# Reshaping a nanobody interface with ribosome-binding factor A

A glutamate projected from a helix of Planctomycetaceae ribosome-binding factor A, placing a negative charge beside a patch of aromatic and aliphatic side chains. This surface was the target for a series of nanobody mutants. All structures and binding effects described here were computed and would require experimental confirmation.

Target sequence: MSKKPVRRGRSVSKFGDVPRRPDRKTLQLCEQVRHTLEYVLTGELDDDQLRMLYVAKVEPAPDADRLMVTVVPLTKDLRPDPVEVTTRLHANAPRLRAAVAASISRRKVPDLMYRFVETDPAAAEGSSSRGAEAVEEE

Starting nanobody: QVQLQESGGGLVQAGGSLRLSCAASGSNVNSKATGWYRQAPGKQREFVAISRKKLVGYAGSVKGRFTISRDNAKNTVYLQMNSLEPEDTAVYYCNVSRRWQHYWGQGTQVTVSA

Structure prediction before any mutation:
Amino acid sequence: MSKKPVRRGRSVSKFGDVPRRPDRKTLQLCEQVRHTLEYVLTGELDDDQLRMLYVAKVEPAPDADRLMVTVVPLTKDLRPDPVEVTTRLHANAPRLRAAVAASISRRKVPDLMYRFVETDPAAAEGSSSRGAEAVEEE
Amino acid sequence: QVQLQESGGGLVQAGGSLRLSCAASGSNVNSKATGWYRQAPGKQREFVAISRKKLVGYAGSVKGRFTISRDNAKNTVYLQMNSLEPEDTAVYYCNVSRRWQHYWGQGTQVTVSA
């Protein structure tokens, strides 16, 4: 029998490294950051590459002091240039961090890392989810 | 739930114009990516146009001929199609993209005769 590495906790996780989930305050921070970044990217920033993006998620990397921001194209048929996206995110990083700082009540502003992903799993599920998805506005 | 209803399709001669409408409920057409796809018989559904806030985007084959617009008060998206060609013949679908989920209307037929 394989008493797999009993090391639970953080590493394994075949089924359930659920204990590695961030606490509630960290999840709330991530959602606030996601909302703020979405707002800035789609409006005030007025950048023709960055406004093609959607902030798919914000997650601790590894904790609330440093967050990973995953951005994806709004649809698979918009093709922002990955090099331009990365360059423009770097160029705007101080503005994005400042916007986050203004929107959160945490005294320490997290560092933000950015990752552009050209396709996201959700795009593969289009055919029959109609009607099953009654959701709120973001 | 998101519901999308297209209208405005029909038969038109080449060079003509049509305006499609998509009335949405359960999704805000300004803040969510909302647009148009089309599917000709025997082909895969293909992108036509998209809007969200200041973003507008078009497929290369329709750029300059088609214009997407919206009326936020009516929560409605439009596709103005000018200089129609027989190759534009298809069922046109309204689409909303939310968190990488796609919602579709029932489609409206556009037929362009030579």

Numbering runs sequentially along each chain, without an antibody convention. Residues belong to the nanobody unless labelled as the target's.

Initially, Arg52 in the CDR2 loop formed a salt bridge with that glutamate, target Glu38. In CDR3, Arg99 lay against target Tyr54, and Trp100 against target Pro73, Thr119 and Ala123. Framework residues Tyr37 and Phe47 met target Asp77. Each mutant was made from, and compared with, the best design so far, called the baseline.

## p.Leu55Ala and p.Gln101Val

Predicted affinity increased with p.Leu55Ala and p.Gln101Val, and this mutant became the baseline. In CDR2, the smaller Ala55 retained leucine's contacts with target Arg51 and Met52, while CDR3 position 101 had no lasting partner before or after. The nanobody shifted, perhaps settling better with less bulk, but the contacts did not clearly explain the gain.

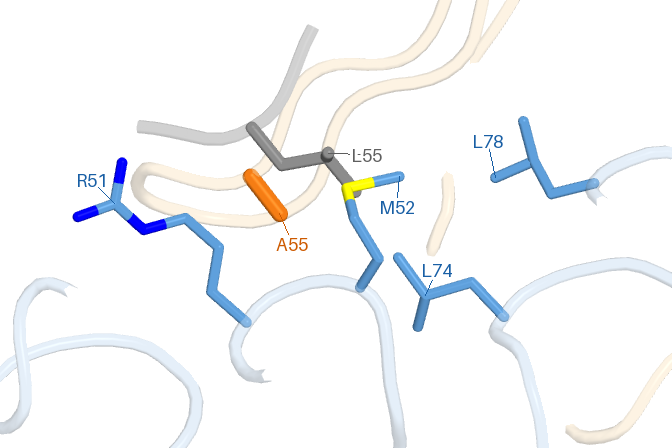
Substitution p.Leu55Ala, with the old side chain gray, the new one orange, and target Arg51, Met52, Leu74 and Leu78 blue. In every panel, a dashed line is a polar contact in that particular model; the text goes by what most predictions agree on, which may be fewer bonds.

## p.Lys32Tyr, p.Arg52Tyr and p.Lys54Leu

Combining p.Lys32Tyr in CDR1 with p.Arg52Tyr and p.Lys54Leu in CDR2 made the modelled interaction much weaker. Besides its salt bridge, Arg52 had hydrogen-bonded to the backbone of target Leu53. Losing these links was a plausible cause, although the mutant could not be placed reliably.

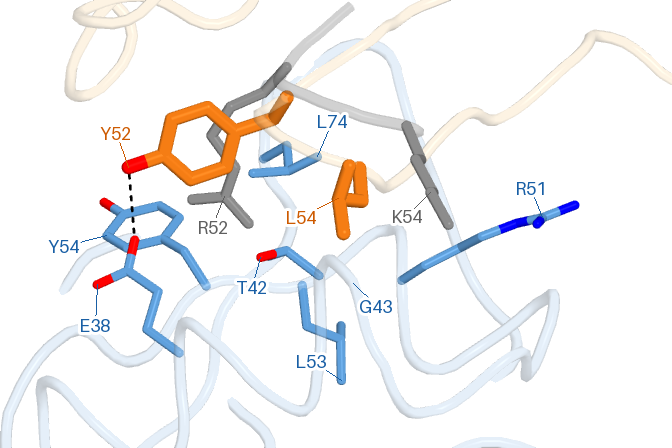
Substitutions p.Arg52Tyr and p.Lys54Leu with target Glu38, Thr42 and Arg51.

## p.Lys53Leu and p.Lys54Leu

The CDR2 pair p.Lys53Leu and p.Lys54Leu decreased predicted affinity. Lys53 had grazed target Thr42, and Lys54 had rested on target Arg51; both leucines now reached target Tyr39. In the shifted complex, Arg52 lost its backbone hydrogen bond and approached the positive target Arg34, which may have outweighed the new hydrophobic packing.

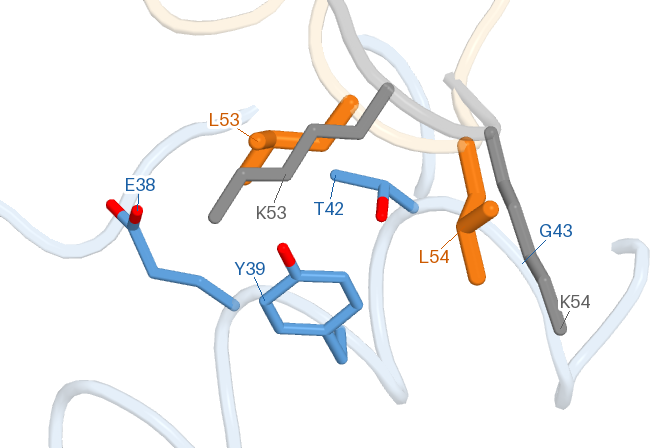
Substitutions p.Lys53Leu and p.Lys54Leu near target Tyr39 and Thr42, with the old nanobody superimposed on the new pose.

## p.Trp100Gly and p.His102Gln

With p.Trp100Gly and p.His102Gln in CDR3, predicted affinity fell sharply, and no dependable arrangement emerged. Trp100 had hydrogen-bonded to the backbone of target Pro73 and Leu74 and covered neighbouring loop residues, whereas His102 had only brushed target Ser127. Removal of the large indole ring was therefore the likelier cause.

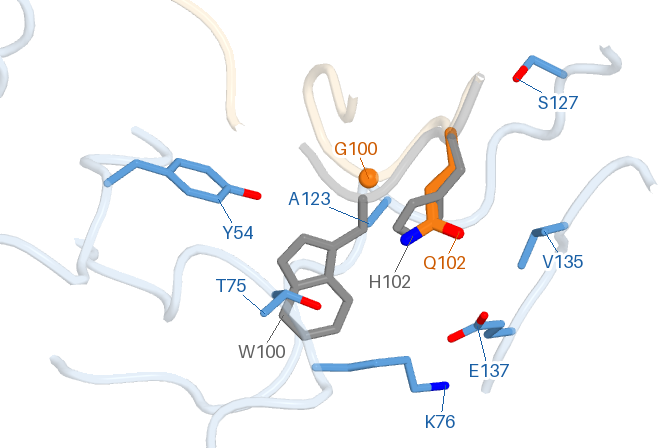
Substitutions p.Trp100Gly and p.His102Gln overlaid on the earlier pose, near target Thr75, Lys76 and Ser127.

## p.Arg52Gln and p.Lys54Trp

The modelled interaction became far weaker after p.Arg52Gln and p.Lys54Trp. Neutral glutamine could not reproduce the salt bridge to target Glu38, and tryptophan added bulk where lysine had met target Arg51. Either could have mattered, since the resulting geometry was uncertain.

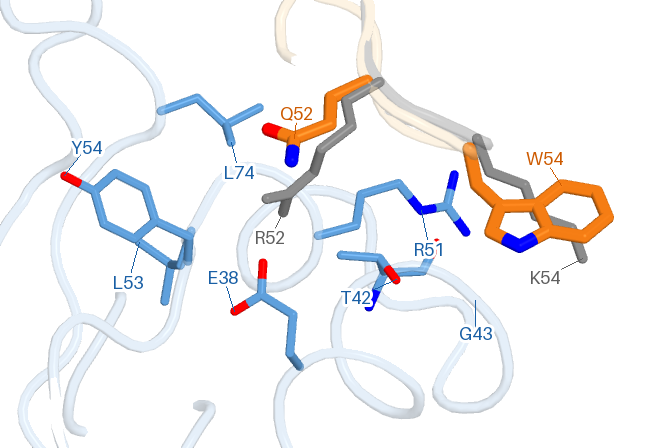
Substitutions p.Arg52Gln and p.Lys54Trp overlaid on the earlier pose, near target Glu38 and Arg51.

## p.Arg52Tyr and p.Tyr103Lys

A large decrease in predicted affinity followed p.Arg52Tyr and p.Tyr103Lys. The new contacts could not be assigned with confidence. Tyr103 in CDR3 had made no persistent target contact, so suspicion fell on the loss of Arg52, although an effect on CDR3 shape remained possible.

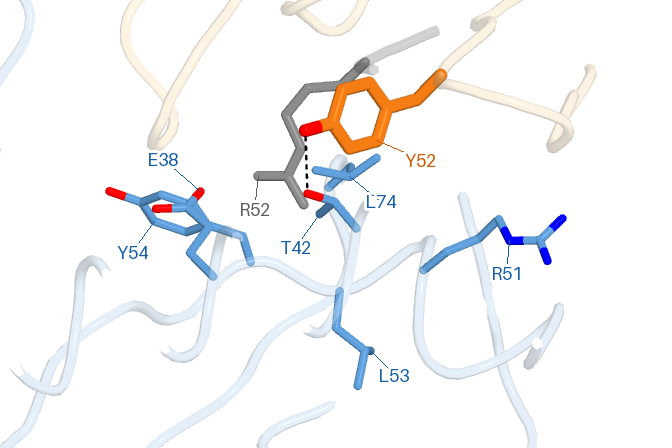
Substitution p.Arg52Tyr with target Glu38, Tyr54 and Leu74.

## p.Arg52Tyr, p.Lys53Leu and p.Lys54Arg

Together, p.Arg52Tyr, p.Lys53Leu and p.Lys54Arg weakened the modelled interaction. Tyr52 replaced the salt bridge with a hydrogen bond to target Glu38 and lay against target Thr42, Tyr54 and Leu74. Leu53 and Arg54 also met the target helix. However, the nanobody moved and Arg99 left target Tyr54, so the added packing apparently did not repay the losses.

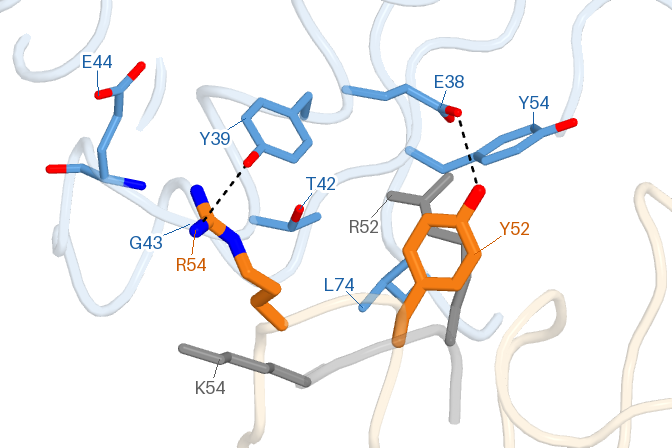
Substitutions p.Arg52Tyr and p.Lys54Arg with target Glu38, Tyr39 and Gly43.

## p.Arg52Glu, p.Arg99Phe, p.Trp100Leu and p.Val101Trp

Predicted affinity dropped steeply with p.Arg52Glu, p.Arg99Phe, p.Trp100Leu and p.Val101Trp, leaving no trustworthy structure. Glu52 would be expected to repel target Glu38, Phe99 could not keep arginine's salt bridge to target Asp120, and Leu100 offered less surface than tryptophan. Their separate costs were unresolved.

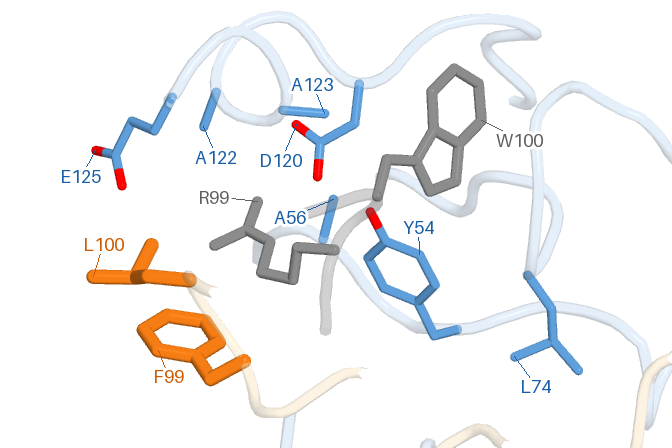
Substitutions p.Arg99Phe and p.Trp100Leu overlaid on the earlier pose, near target Tyr54 and Asp120.

## p.Arg52Tyr and p.Trp100Tyr

Introducing p.Arg52Tyr and p.Trp100Tyr greatly weakened the modelled interaction, and the nanobody's position became uncertain. Tyrosine preserved aromatic character at position 100 but changed the ring's size and hydrogen-bonding geometry. With the salt bridge to target Glu38 also removed, both loops may have lost their footing.

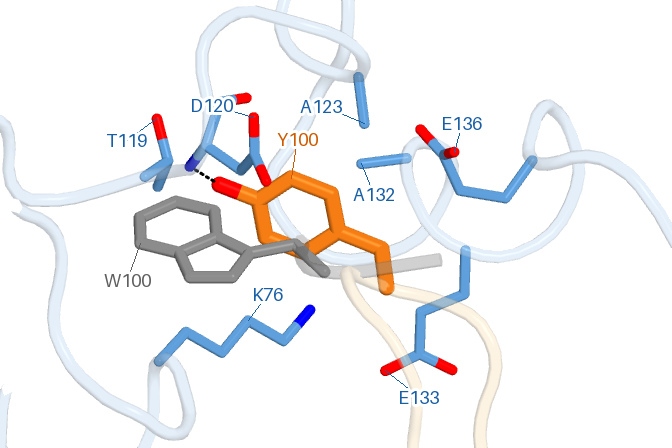
Substitution p.Trp100Tyr with target Lys76, Thr119 and Asp120.

## p.Arg52Tyr, p.Lys53Leu, p.Gly57Ile and p.His102Glu

The combination of p.Arg52Tyr, p.Lys53Leu, p.Gly57Ile and p.His102Glu greatly increased predicted affinity, and all four entered the baseline. Tyr52 again hydrogen-bonded to target Glu38, while Leu53 covered target Glu38, Tyr39 and Thr42. Where glycine had offered little contact, Ile57 in CDR2 reached target Arg51, Met52 and Leu78. Glu102 formed a salt bridge with target Lys76, despite the nearby negative target Asp77. The repositioned nanobody also gained a main-chain hydrogen bond between Ala55 and target Thr42.

Tyr52 and Leu53 had already appeared together in a mutant that fared worse. The difference therefore plausibly lay in Ile57, Glu102 or the absence of Arg54, though none was tested alone.

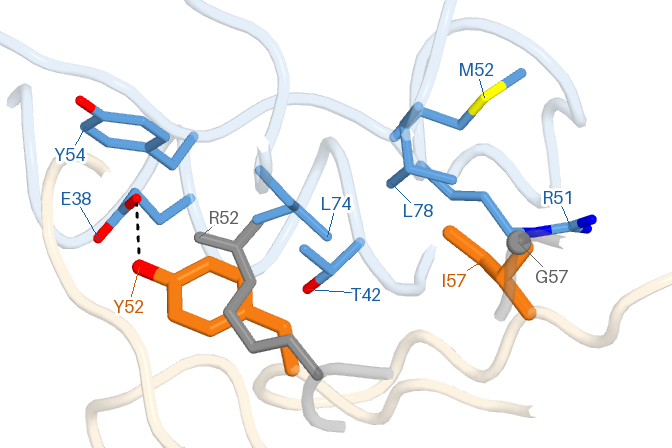
Substitutions p.Arg52Tyr and p.Gly57Ile with target Glu38, Met52 and Leu78.

## p.Leu53Arg, p.Arg99Tyr and p.Trp100Tyr

Against this new baseline, p.Leu53Arg, p.Arg99Tyr and p.Trp100Tyr made the modelled interaction much weaker. Arg53 only skimmed the helix that leucine had covered. Tyr100 kept the hydrogen bond to the backbone of target Pro73 but lost much of tryptophan's packing. A new hydrogen bond from Tyr99 to target Arg34 apparently could not compensate.

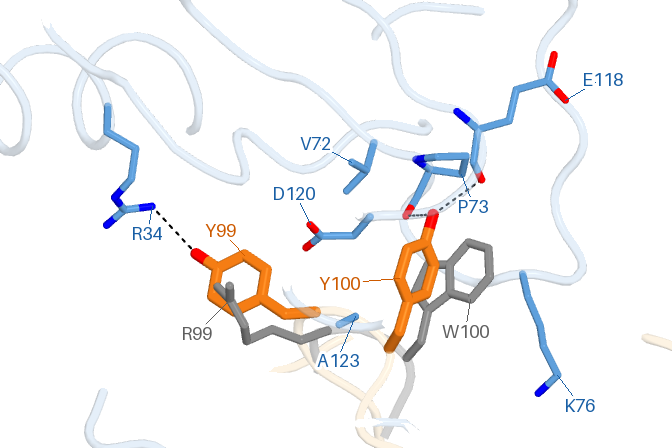
Substitutions p.Arg99Tyr and p.Trp100Tyr with target Arg34, Pro73 and Asp120.

## p.Leu53Arg, p.Ile57Ala, p.Trp100Tyr and p.Glu102Lys

The mutant carrying p.Leu53Arg, p.Ile57Ala, p.Trp100Tyr and p.Glu102Lys showed a large decrease in predicted affinity. Arg53 hydrogen-bonded to target Thr42, but Ala57 scarcely reached target Leu78, Tyr100 moved to target Ala122 and Ser127, and Lys102 found no stable partner. Reduced packing and the lost salt bridge probably acted together.

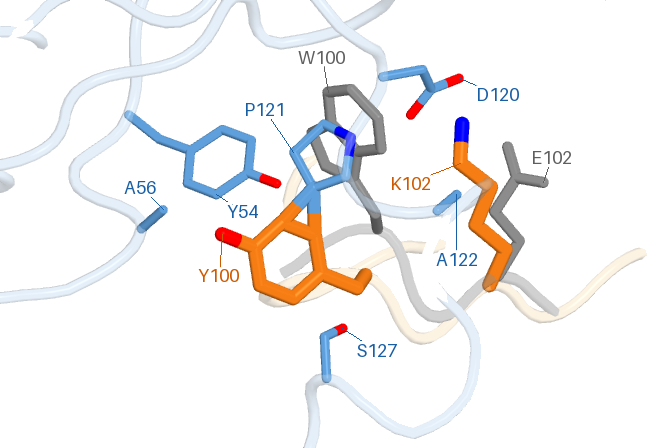
Substitutions p.Trp100Tyr and p.Glu102Lys with target Ala122 and Ser127, the old nanobody superimposed on the new pose.

## p.Lys32Tyr, p.Lys54Leu and p.Ser97Asp

The modelled interaction grew stronger with p.Lys32Tyr, p.Lys54Leu and p.Ser97Asp, which were carried forward. Leu54 kept lysine's contacts with target Tyr39, Thr42 and Gly43 and added a hydrogen bond from its backbone to target Thr42. In CDR3, Asp97 sat against target Thr75, which serine had only grazed; position 32 still had no regular partner. Leu54 had earlier featured in losing mutants, so either its value depended on context or its companions supplied the gain.

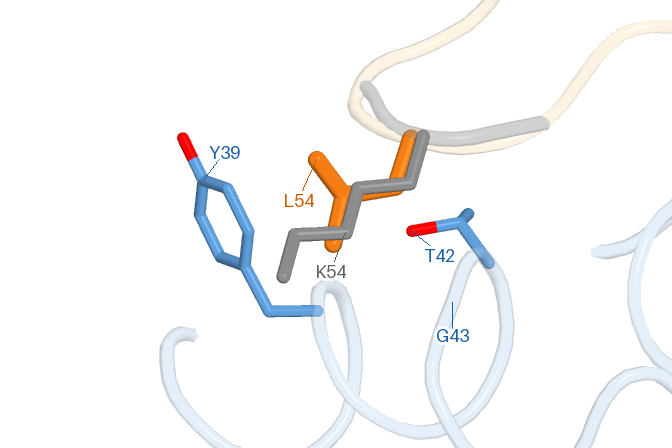
Substitution p.Lys54Leu with target Tyr39, Thr42 and Gly43.

## p.Ile50Thr and p.Leu54Ile

In CDR2, p.Ile50Thr and p.Leu54Ile decreased predicted affinity markedly. The smaller, more polar Thr50 largely withdrew from target Leu78, and Ile54 lost both packing and the backbone hydrogen bond with target Thr42. Isoleucine branches closer to the main chain than leucine, which may have hindered its fit against the helix.

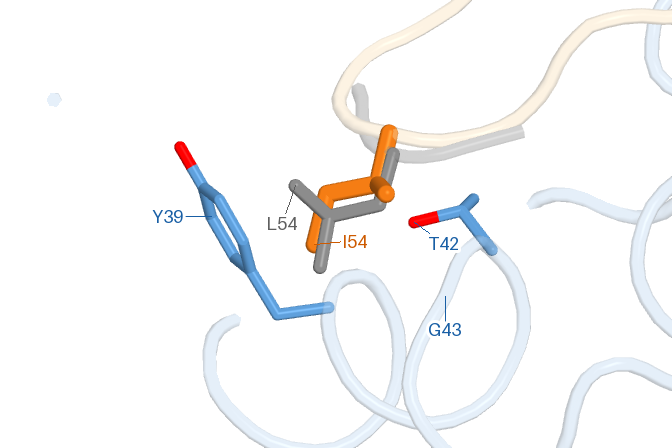
Substitution p.Leu54Ile with target Tyr39, Thr42 and Gly43.

## p.Ala55Arg and p.Arg99Glu

A much weaker modelled interaction resulted from p.Ala55Arg and p.Arg99Glu. Arg55 made new hydrogen bonds, but the backbone bonds from positions 54 and 55 to target Thr42 disappeared, and Tyr52 and Leu53 each lost some helix contact. Glu99 stayed on target Tyr54 but released target Ala56. The long Arg55 may have gained its contacts at its neighbours' expense.

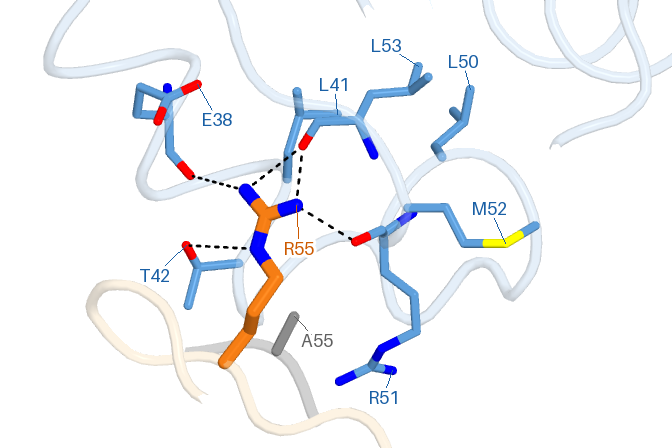
Substitution p.Ala55Arg with target Glu38, Leu41, Thr42 and Arg51.

## p.Leu54Gly and p.Glu102Lys

Predicted affinity decreased after p.Leu54Gly and p.Glu102Lys. Glycine surrendered nearly all of leucine's helix contact. The charge reversal at 102 exchanged a salt bridge with target Lys76 for one with target Asp77 and added a hydrogen bond to target Thr75. Because lysine found alternative partners, the missing leucine seemed the likelier cost.

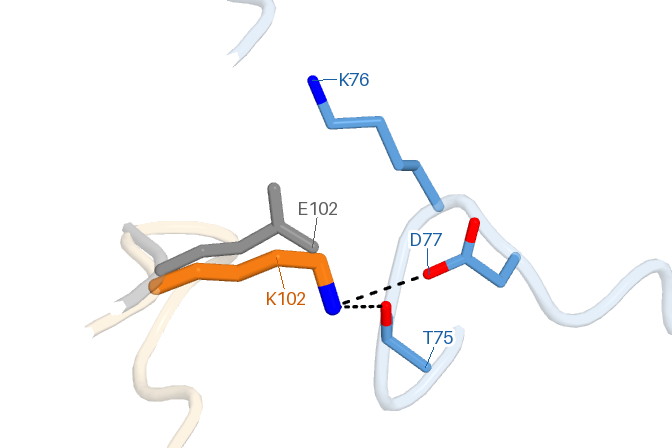
Substitution p.Glu102Lys with target Thr75, Lys76 and Asp77.

## p.Asn30Ser and p.Arg99Asn

The substitutions p.Asn30Ser and p.Arg99Asn left the modelled interaction weaker. Neither residue at CDR1 position 30 engaged the target consistently. Asn99 hydrogen-bonded to target Tyr54 but lacked arginine's packing and its bond to the backbone of target Ala56. Arginine's reach thus appeared worth its proximity to the like-charged target Arg34.

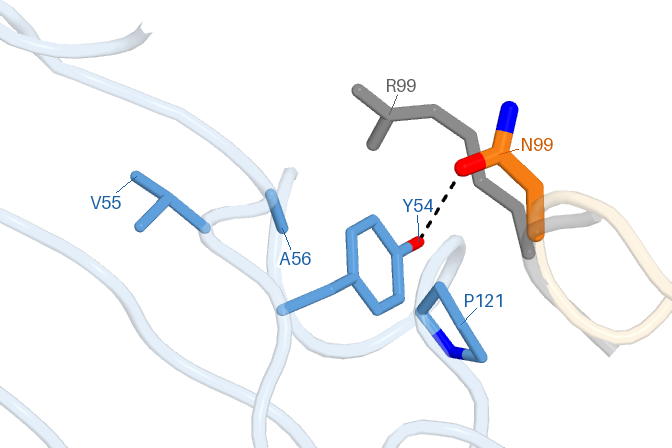
Substitution p.Arg99Asn with target Tyr54 and Ala56.

## p.Leu54His, p.Arg99Ile, p.Trp100Gln and p.Glu102Tyr

With p.Leu54His, p.Arg99Ile, p.Trp100Gln and p.Glu102Tyr, predicted affinity decreased greatly. His54 preserved leucine's contacts, suggesting that the damage lay mainly in CDR3. There, Ile99 lost target Ala56, Gln100 barely reached the loops that tryptophan had covered, and Tyr102 traded a salt bridge for hydrogen bonds.

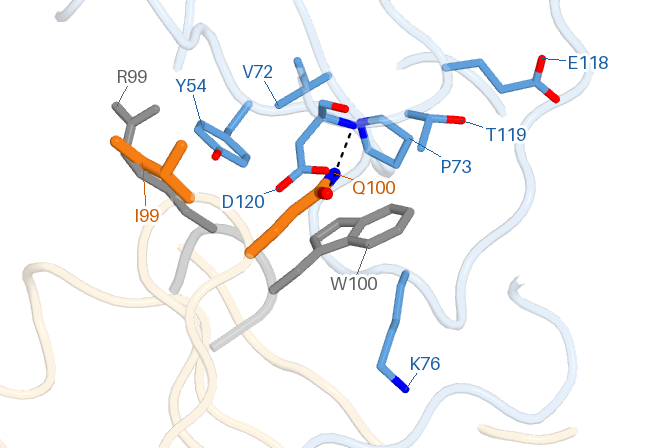
Substitutions p.Arg99Ile and p.Trp100Gln with target Tyr54, Pro73 and Thr119.

## The design and its target

The best design was the baseline established by p.Lys32Tyr, p.Lys54Leu and p.Ser97Asp. It also carried p.Arg52Tyr, p.Lys53Leu, p.Leu55Ala, p.Gly57Ile, p.Gln101Val and p.His102Glu. Its interface was modelled with confidence, and its predicted affinity was far above that of the starting nanobody.

Final sequence: QVQLQESGGGLVQAGGSLRLSCAASGSNVNSYATGWYRQAPGKQREFVAISYLLAVIYAGSVKGRFTISRDNAKNTVYLQMNSLEPEDTAVYYCNVDRRWVEYWGQGTQVTVSA

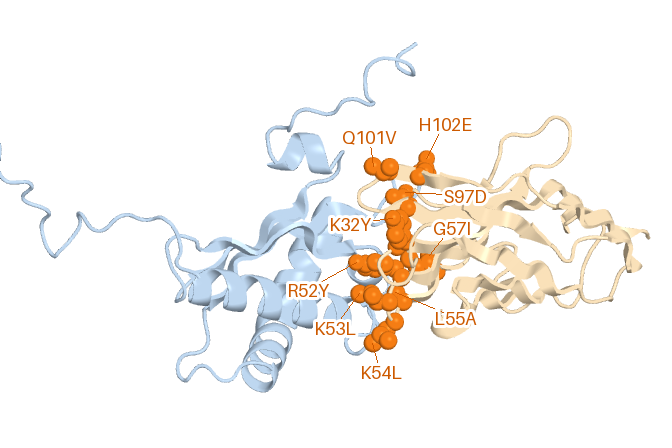
The final complex, with the target pale blue, the nanobody pale orange and substituted side chains as orange spheres.

The predictions favored a largely hydrophobic CDR2: leucines at 53 and 54 against the target helix, a small Ala55 with its backbone close to target Thr42, and isoleucines at 50 and 57 against target Leu78. Position 52 suited a hydrogen-bond donor to target Glu38, although tyrosine surpassed arginine only alongside other substitutions.

In CDR3, they favored the long Arg99 across target Tyr54 and Ala56, the broad Trp100 between the loops around target Thr75 and Thr119, and Glu102 beside target Lys76, with framework Tyr37 bonding to target Asp77. Since substitutions always came in groups, these preferences remained inferences. On that evidence, the predictions argued against replacing Arg99 or Trp100, shrinking positions 50 or 57, placing arginine at 53 or 55, or using glycine or isoleucine at 54.